Editing a nanobody against a PqqD family protein

The target is a PqqD family protein from Candidatus Thiodictyon syntrophicum: MCPLTVSFDDPLRISEQVLYQEVHGETVLLDLAGERYYSLNDVGTRVWSLLGRGLSVTEIHACILAEYAVEPEVLTRDLATLLSDLTTTGLITVAVPAENAAD

The starting design is a nanobody: EVQLVESGGGLVQAGGSLRLSCAASGFNLFSNTDYWYRQAPGKEREWVAAILSDGSIYYADSVKGRFTISRDNSKNTVYLQMNSLKPEDTAVYYCNVRKRISNFLYEIYWGQGTQVTVSS

Structure prediction before any mutation:
Amino acid sequence: MCPLTVSFDDPLRISEQVLYQEVHGETVLLDLAGERYYSLNDVGTRVWSLLGRGLSVTEIHACILAEYAVEPEVLTRDLATLLSDLTTTGLITVAVPAENAAD
Amino acid sequence: EVQLVESGGGLVQAGGSLRLSCAASGFNLFSNTDYWYRQAPGKEREWVAAILSDGSIYYADSVKGRFTISRDNSKNTVYLQMNSLKPEDTAVYYCNVRKRISNFLYEIYWGQGTQVTVSS
């Protein structure tokens, strides 16, 4: 049983209600819906950039592992936690295929 | 809930000193990074000083040697000691705290700001 709220197979996208800007290698986020500010450090900024380019979670995991000194199992856990937090805060959403209920 | 309460602003003559305080509730400042920013009339908000969770301290070039950031964990308060004040230091000063959500994601809190006016 997967303990994650968001699986690595889910298509993810940045919310249309979020404004963001990269400043000095970090990302500042404004959630317009919740009127809250967030930031991502350098690793989180890289993840965010890759999400914006449409990469899958599996592809993002591989990119971060190649670019940073991190153990694969630690990265899997930390990435899953980050993506779950981003989803819970509404900064990203899970893209769903078109269905009658989704209209 | 996190609250940031700023105090210590006011009117001072050039060459004078002020000490700003930002008292926090709802979390421990020691575990987070604390910042001071300022915004002068007609200008963008700019970073002034930071004290990181590990105690490392950084300043903008424009205030180095004149301003000192410090933190008192027992009072859960961060300070900005401003010495040798100049008219160009006139601004609204903001306390800012980066609260950790996870290893890569932070929530950002701002104080309401306190006015510092330096007369010549």
């Amino acid at each position: 049983m997967c303990p994650l709220t968001v699986s690595f197979d889910d298509p993810l996208r940045i919310s249309e209600q979020v404004l963001y800007q990269e400043v000095h290698g970090e990302t500042v986020l404004l959630d317009l819906a919740g009127e809250r500010y967030y930031s991502l450090n350098d690793v989180g900024t890289r993840v965010w950039s890759l999400l914006g380019r449409g990469l899958s979670v599996t592809e993002i995991h591989a990119c971060i592992l190649a670019e940073y000194a991190v153990e694969p199992e630690v990265l899997t856990r930390d990435l899953a936690t980050l993506l779950s937090d981003l989803t819970t805060t509404g900064l990203i959403t899970v893209a769903v295929p078109a269905e009658n209920a989704a209209d | 809930e996190v609250q940031l309460v700023e105090s210590g602003g006011g009117l001072v003559q050039a060459g004078g000193s002020l000490r700003l305080s930002c008292a926090a509730s709802g979390f421990n400042l020691f575990s987070n990074t604390d910042y001071w920013y300022r915004q002068a009339p007609g200008k963008e908000r700019e970073w002034v000083a930071a004290i990181l969770s590990d105690g490392s301290i950084y300043y903008a070039d424009s205030v180095k040697g004149r301003f000192t950031i410090s933190r008192d964990n027992s009072k859960n308060t961060v300070y900005l000691q401003m010495n040798s004040l100049k008219p160009e230091d006139t601004a609204v000063y903001y306390c800012n705290v980066r609260k950790r959500i996870s290893n890569f994601l932070y929530e950002i809190y701002w104080g309401q700001g306190t006015q510092v006016t330096v007369s010549s």

The nanobody lays its CDR3 loop along a target strand. Binder residues Phe104, Tyr106 and Ile108 form backbone hydrogen bonds with the target's Asn41, Ser39 and Tyr37, respectively, while Ile101, Asn103, Phe104 and Leu105 reach the helix bearing the target's Asp78, Leu82 and Asp85. The binder's Arg98 makes a salt bridge with target Glu26.

Every structure, and every gain, loss or tie below, is a computational estimate, not a measurement. Numbering runs sequentially along each chain, without an antibody scheme. All edits are to the binder, and each mutant is made from and compared with the best design so far, the baseline.

Mutant 1. The edit is Leu105 to Ala, shortening a CDR3 side chain that rests on the target's Leu40, Leu82 and Leu86. By the model's reckoning, this mutant is a weaker binder than the baseline. No reliable pose emerges. A methyl group is probably too small to fill the hydrophobic space among those leucines, and Leu105 stays.

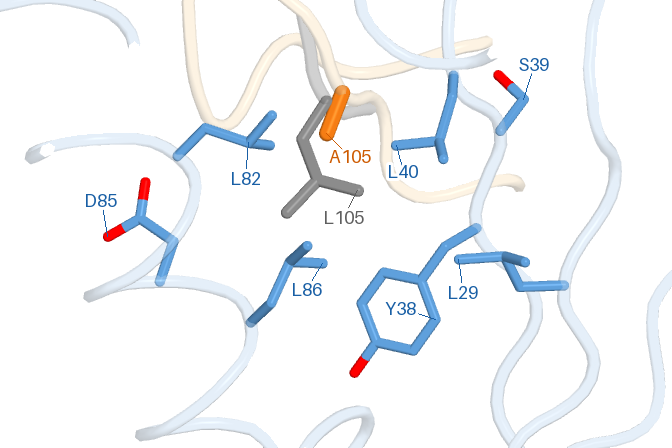
Leu105 to Ala near target Leu40, Leu82 and Leu86, with the old side chain gray, the new one orange and target residues blue. These views use one predicted model apiece and draw its polar contacts as dashes; the description keeps to bonds found in a majority of the models.

Mutant 2. Ile101 goes to Lys and Phe104 to Ile. Ile101 leans on the target's Tyr38 and Asp85, and Phe104 on its Asn41, Val43, Gly44, Asp78 and Leu82. Our calculations indicate that the pair disfavors complex formation. The model cannot place this binder with confidence. Either the new charge or the shorter, branched side chain could spoil the packing, and neither is kept.

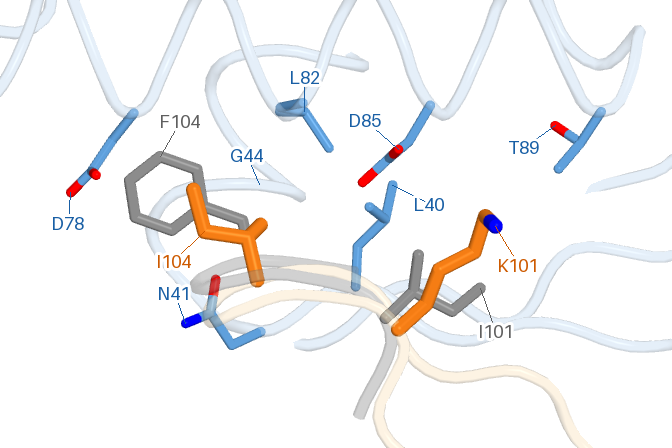
Phe104 to Ile and Ile101 to Lys, with target Asn41, Gly44, Leu82 and Asp85.

Mutant 3. Ser102, which only grazes the target's helical Thr81, Leu82 and Asp85, goes to Asn. The predicted call: better. Asn102 packs against Leu82 and hydrogen bonds to Asp85, so the longer amide side chain seems to span a gap that serine leaves. This mutant becomes the baseline.

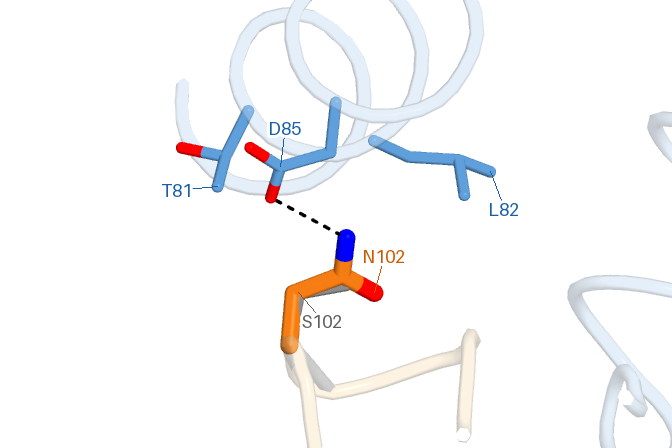
Ser102 to Asn beside target Thr81, Leu82 and Asp85.

Mutant 4. Asn103 goes to Arg and Phe104 to Met. Asn103 hydrogen bonds to the target's Asp78 and, through backbone, to Asn41, while Phe104 lies between Gly44 and Leu82 of the target. These edits leave the nanobody a stronger predicted binder. Arg103 makes a salt bridge with Asp78, Met104 keeps the ring's contacts, and the binder's Leu105 now touches target Asp85. Charge pairing is a plausible reason, though the edits are not tested apart. Both carry forward.

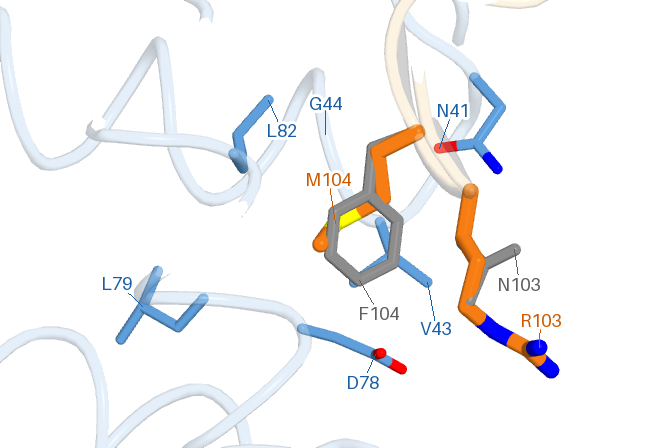
Phe104 to Met and Asn103 to Arg, with target Asn41, Val43, Asp78 and Leu82.

Mutant 5. The edit is Tyr106 to Gln, at a residue whose backbone pairs with the target's Ser39. As I read the prediction, this is a non-event for binding. Gln106 keeps the pairing and adds a hydrogen bond to Ser39, while the binder's Leu105 loses touch with target Asp85. The backbone probably matters more here than the side chain. The baseline is unchanged.

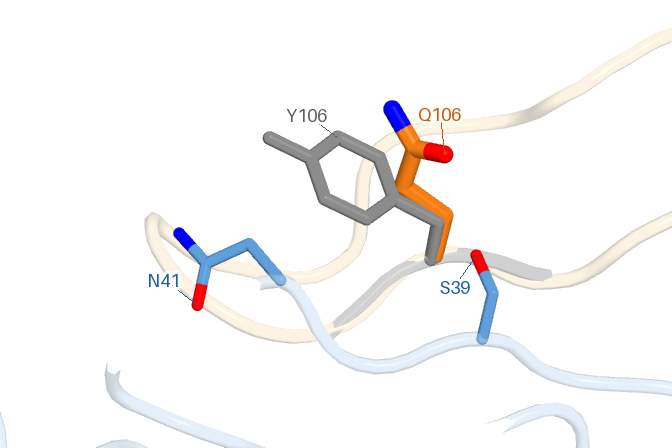
Tyr106 to Gln next to target Ser39 and Asn41.

Mutant 6. Thr33 in CDR1 goes to Asp, and Tyr58 in CDR2 to Lys. Neither old residue has a lasting contact with the target. What this mutant does to computed binding is improve it. The new residues make no lasting contact either, so the interface does not explain the gain. Both edits join the baseline.

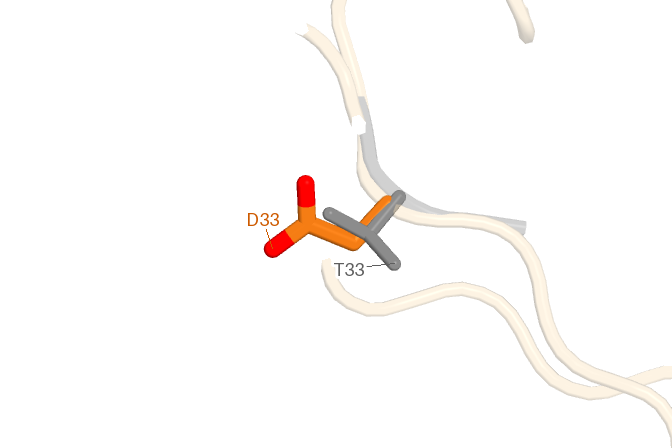
Thr33 to Asp, with no target residue close enough to draw.

Mutant 7. Asn102 returns to Ser, and Glu107 goes to Asp. In the baseline, Asn102 touches the target's Thr81, Leu82 and Asp85, while Glu107 forms a salt bridge with its Arg36 and rests on Tyr38. The model reckons this a weaker binder. Ser102 still hydrogen bonds to Asp85 but loses the packing, and Asp107 retains both partners. Elsewhere, binder Tyr109 gains a hydrogen bond to Arg36 and binder Leu105 leaves Tyr38. Given mutant 3, losing Asn102 is the likelier cause. Both edits are dropped.

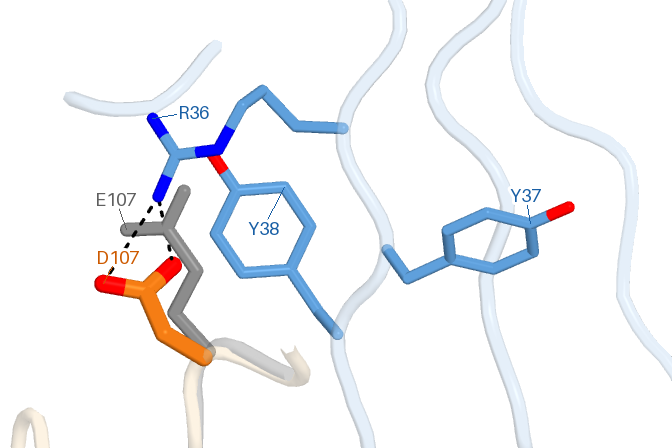
Glu107 to Asp alongside target Arg36, Tyr37 and Tyr38.

Mutant 8. Arg103 goes to Leu and Tyr106 to Pro. Arg103 pairs with the target's Asp78, despite lying near its positive Arg77, and Tyr106 bonds to the backbone of target Ser39. Our calculations indicate that these edits strongly disfavor complex formation. No dependable pose is found. Leucine cannot make the salt bridge, and proline lacks the backbone NH used in strand pairing, so either could be responsible. The baseline stands.

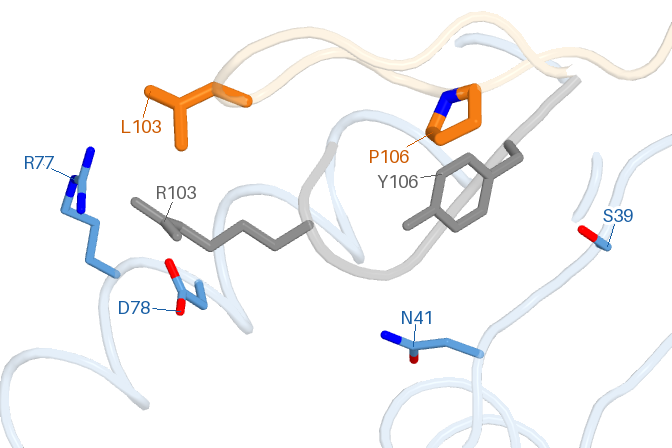
Arg103 to Leu and Tyr106 to Pro, laid onto the earlier design's pose, with target Ser39, Asn41, Arg77 and Asp78.

Mutant 9. Arg98 goes to Phe and Leu105 to Ile. By now Arg98 only brushes the target's Glu26 and Ser39, while Leu105 contacts its Tyr38, Leu40, Asp85 and Leu86. The predicted call: much worse. Phe98 settles against Ser39, and Ile105 keeps Tyr38 and Leu40 but trades Asp85 and Leu86 for Leu82. Branching nearer the backbone may fit this pocket poorly, although Phe98 could share the blame. Neither is retained.

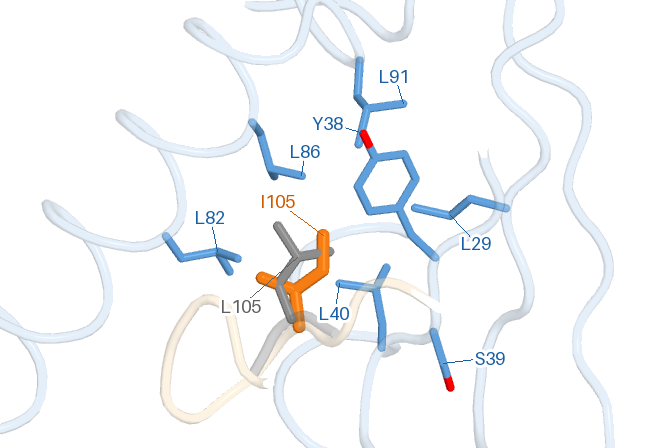
Leu105 to Ile among target Tyr38, Leu40, Leu82 and Leu86.

Mutant 10. Arg98, lightly touching the target's Glu26 and Ser39, goes to His, and Tyr106, paired with that same serine, goes to Arg. In the model, this leaves the nanobody about as good a binder. His98 has no steady contact, while Arg106 keeps the backbone bond and forms a salt bridge with Glu26. Either both edits matter little or their effects cancel. The baseline stays.

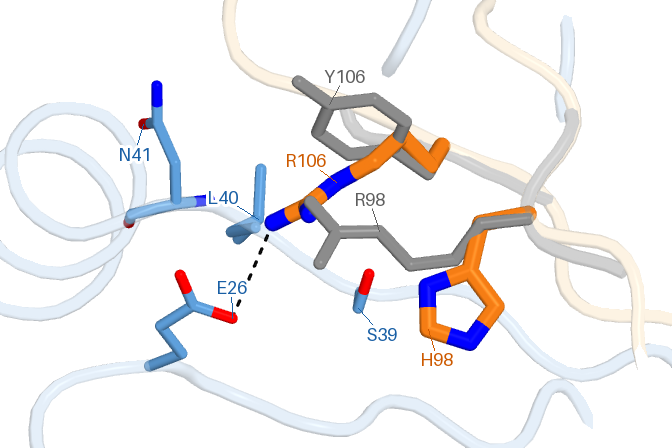
Tyr106 to Arg and Arg98 to His, near target Glu26, Ser39 and Asn41.

Mutant 11. Glu107 goes to Asn and Ile108 to Trp. Glu107 contacts the target's Arg36 and Tyr38, and Ile108 covers its strand from Tyr37 to Ser39. I see the computed result as a loss for binding. Asn107 keeps Tyr38 but gives up the salt bridge to Arg36. Trp108 preserves the strand contacts, reaches target Val28 and hydrogen bonds to Ser39. The bulky ring may sit awkwardly, or lost contact with Arg36 may count. Both edits are discarded.

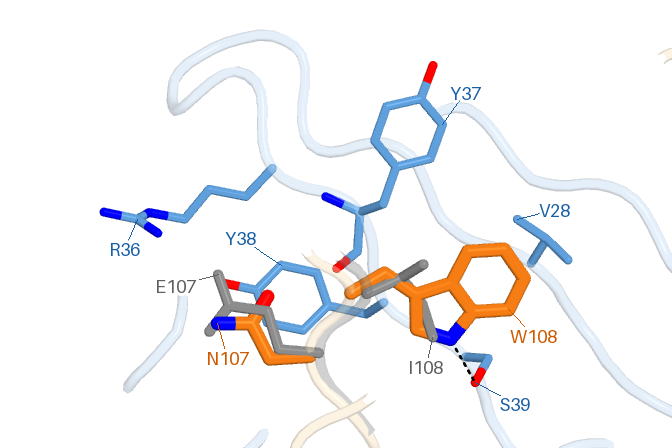
Ile108 to Trp and Glu107 to Asn, with target Val28, Arg36, Tyr37 and Ser39.

Mutant 12. Leu105, in the pocket by the target's Leu40 and Leu86, goes to Tyr, and Ile108, on the target strand, goes to Thr. The modelled effect is to reduce binding. Tyr105 extends to the target's Leu82 and Leu91 and hydrogen bonds to its Thr89, while Thr108 keeps its backbone bond but stops packing on Ser39. The ring may crowd the pocket, or threonine may offer too little nonpolar surface. Neither edit survives.

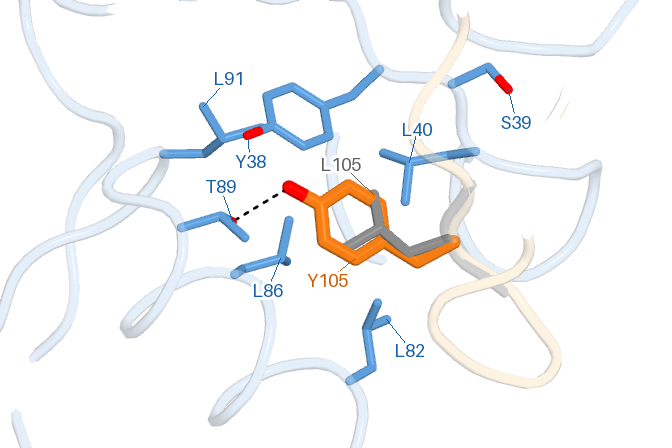
Leu105 to Tyr, with target Leu40, Leu86, Thr89 and Leu91.

Mutant 13. Met104 goes to Tyr, Tyr106 to Phe and Glu107 to Arg. Met104 lies against the target's Asn41, Val43, Gly44, Asp78 and Leu82, Tyr106 pairs with its Ser39, and Glu107 contacts its Arg36 and Tyr38. By the model's reckoning, this is a stronger binder. Tyr104 keeps the same partners, Phe106 adds packing on Asn41, and binder Arg103 now packs on Asp78. Arg107 rests on Tyr38 and Arg36 despite the like charge, so the old salt bridge appears dispensable. Improved packing may explain the gain, but no single edit can be credited. All three carry forward.

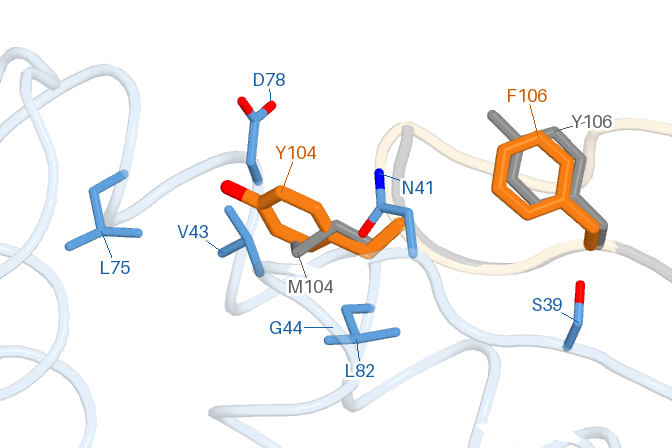
Met104 to Tyr and Tyr106 to Phe, with target Ser39, Asn41, Gly44 and Leu82.

Mutant 14. Ile101 goes to Ser and Ile108 to Phe. The first isoleucine leans on the target's Tyr38 and Asp85, the second on its Tyr37, Tyr38 and Ser39. Our calculations indicate that complex formation is heavily disfavored. Ser101 loses Tyr38 and scarcely reaches Asp85, whereas Phe108 keeps the old contacts. That points toward lost packing at position 101, without clearing Phe108. Both isoleucines stay.

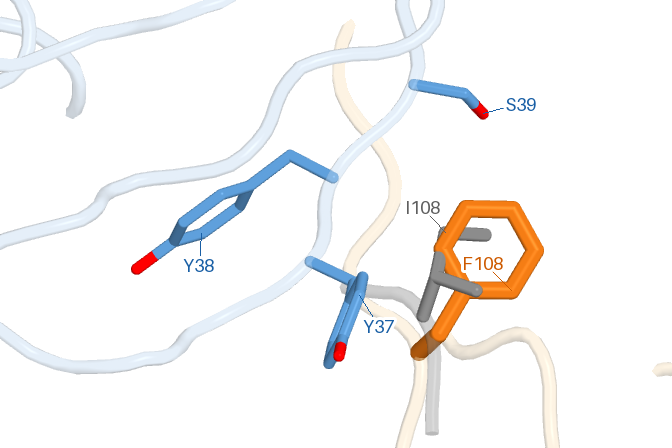
Ile108 to Phe over target Tyr37, Tyr38 and Ser39.

Mutant 15. Tyr104 goes to Leu, Leu105 to Lys and Arg107 to Gly. On the target, Tyr104 lies between Gly44 and Leu82, Leu105 touches Tyr38, Leu40 and Leu86, and Arg107 rests on Arg36 and Tyr38. The predicted call: much worse. The model finds no convincing pose. Burying lysine among leucines is probably costly, and the other edits remove packing surface. None is adopted.

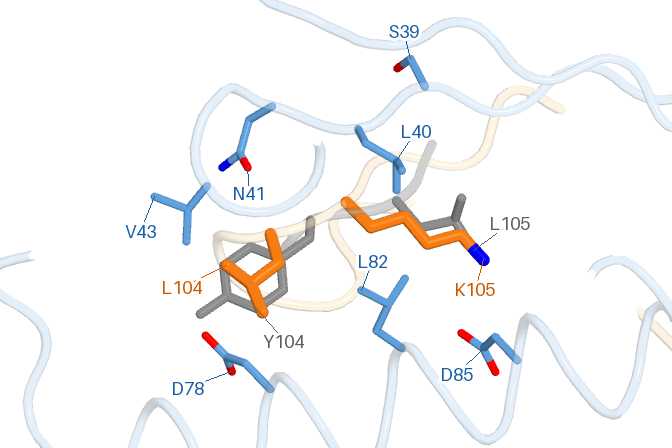
Tyr104 to Leu and Leu105 to Lys, near target Leu40, Asn41, Leu82 and Asp85.

Mutant 16. Tyr104, wedged between the target's helices, goes to Gly, and Ile108, on the target strand, goes to Thr. These edits leave the nanobody a far weaker binder in the model. Gly104 retains only the backbone bond to target Asn41, and binder Arg103 loses its packing on Asp78. Thr108 adds a hydrogen bond to the target's Tyr37 backbone but lets go of Ser39, while binder Leu105 gains Asp85. The emptied space at position 104 is the likeliest cause, though Thr108 may contribute. The baseline holds.

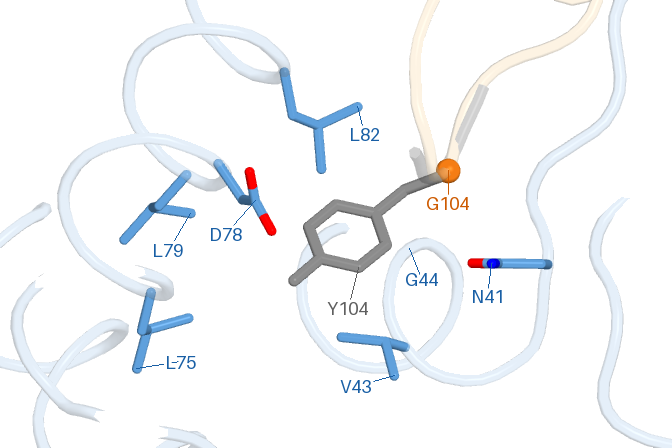
Tyr104 to Gly, with target Asn41, Val43, Gly44, Asp78 and Leu82.

Mutant 17. The edit is Leu105 to Arg, replacing the side chain against the target's Tyr38, Leu40 and Leu86. To my eye, the prediction is a large loss for binding. Arg105 keeps those partners, adds Leu82 and Asp85, and hydrogen bonds to target Thr89. However, binder Ile101 loses Asp85 and binder Asn102 stops packing on Leu82. A long, charged side chain probably suits this nonpolar pocket badly and displaces its neighbors. Leu105 remains.

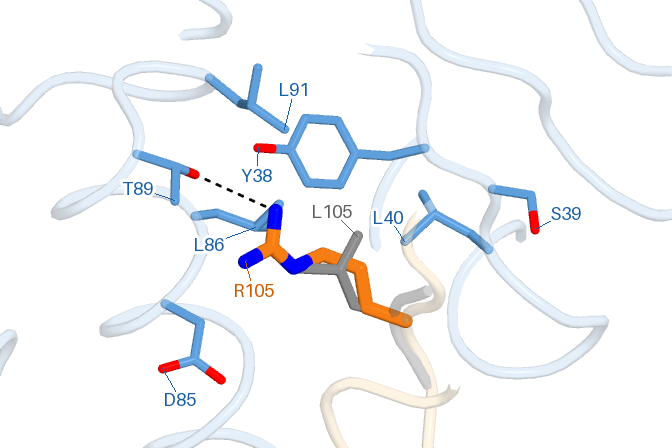
Leu105 to Arg among target Tyr38, Leu40, Leu86 and Thr89.

The best design overall is mutant 13, predicted to bind far better than the start, with a confidently modelled interface. It carries Thr33 to Asp, Tyr58 to Lys, Ser102 to Asn, Asn103 to Arg, Phe104 to Tyr, Tyr106 to Phe and Glu107 to Arg.

Its sequence is: EVQLVESGGGLVQAGGSLRLSCAASGFNLFSNDDYWYRQAPGKEREWVAAILSDGSIKYADSVKGRFTISRDNSKNTVYLQMNSLKPEDTAVYYCNVRKRINRYLFRIYWGQGTQVTVSS

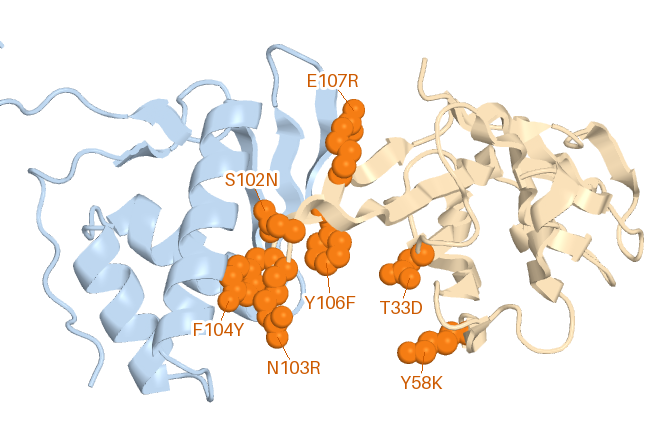
The final complex, with the target pale blue, the binder pale orange and side chains that differ from the start as orange spheres.

For this target, the predictions favor a CDR3 whose backbone pairs with the target's Tyr37, Ser39 and Asn41 while its side chains fill the space beside the helices. Binder position 105 does best with leucine, facing target Leu40 and Leu86. Position 104 suits an aromatic ring or methionine against target Val43, Gly44 and Leu82. Along the helix, the favored residues are Asn102 for target Asp85 and, less certainly, Arg103 for target Asp78. Isoleucine is the safest choice at 101 and 108, although neither is edited alone. Position 106 accepts varied side chains, and 107 can carry either charge while resting on target Tyr38.

The predictions argue against small or charged residues at 105 and, from combined edits only, against isoleucine or tyrosine there, shrinking 101 or 104, and proline at 106. Extra hydrogen bonds and contacts do not by themselves raise predicted affinity, which appears to depend more on a good nonpolar fit and intact strand pairing.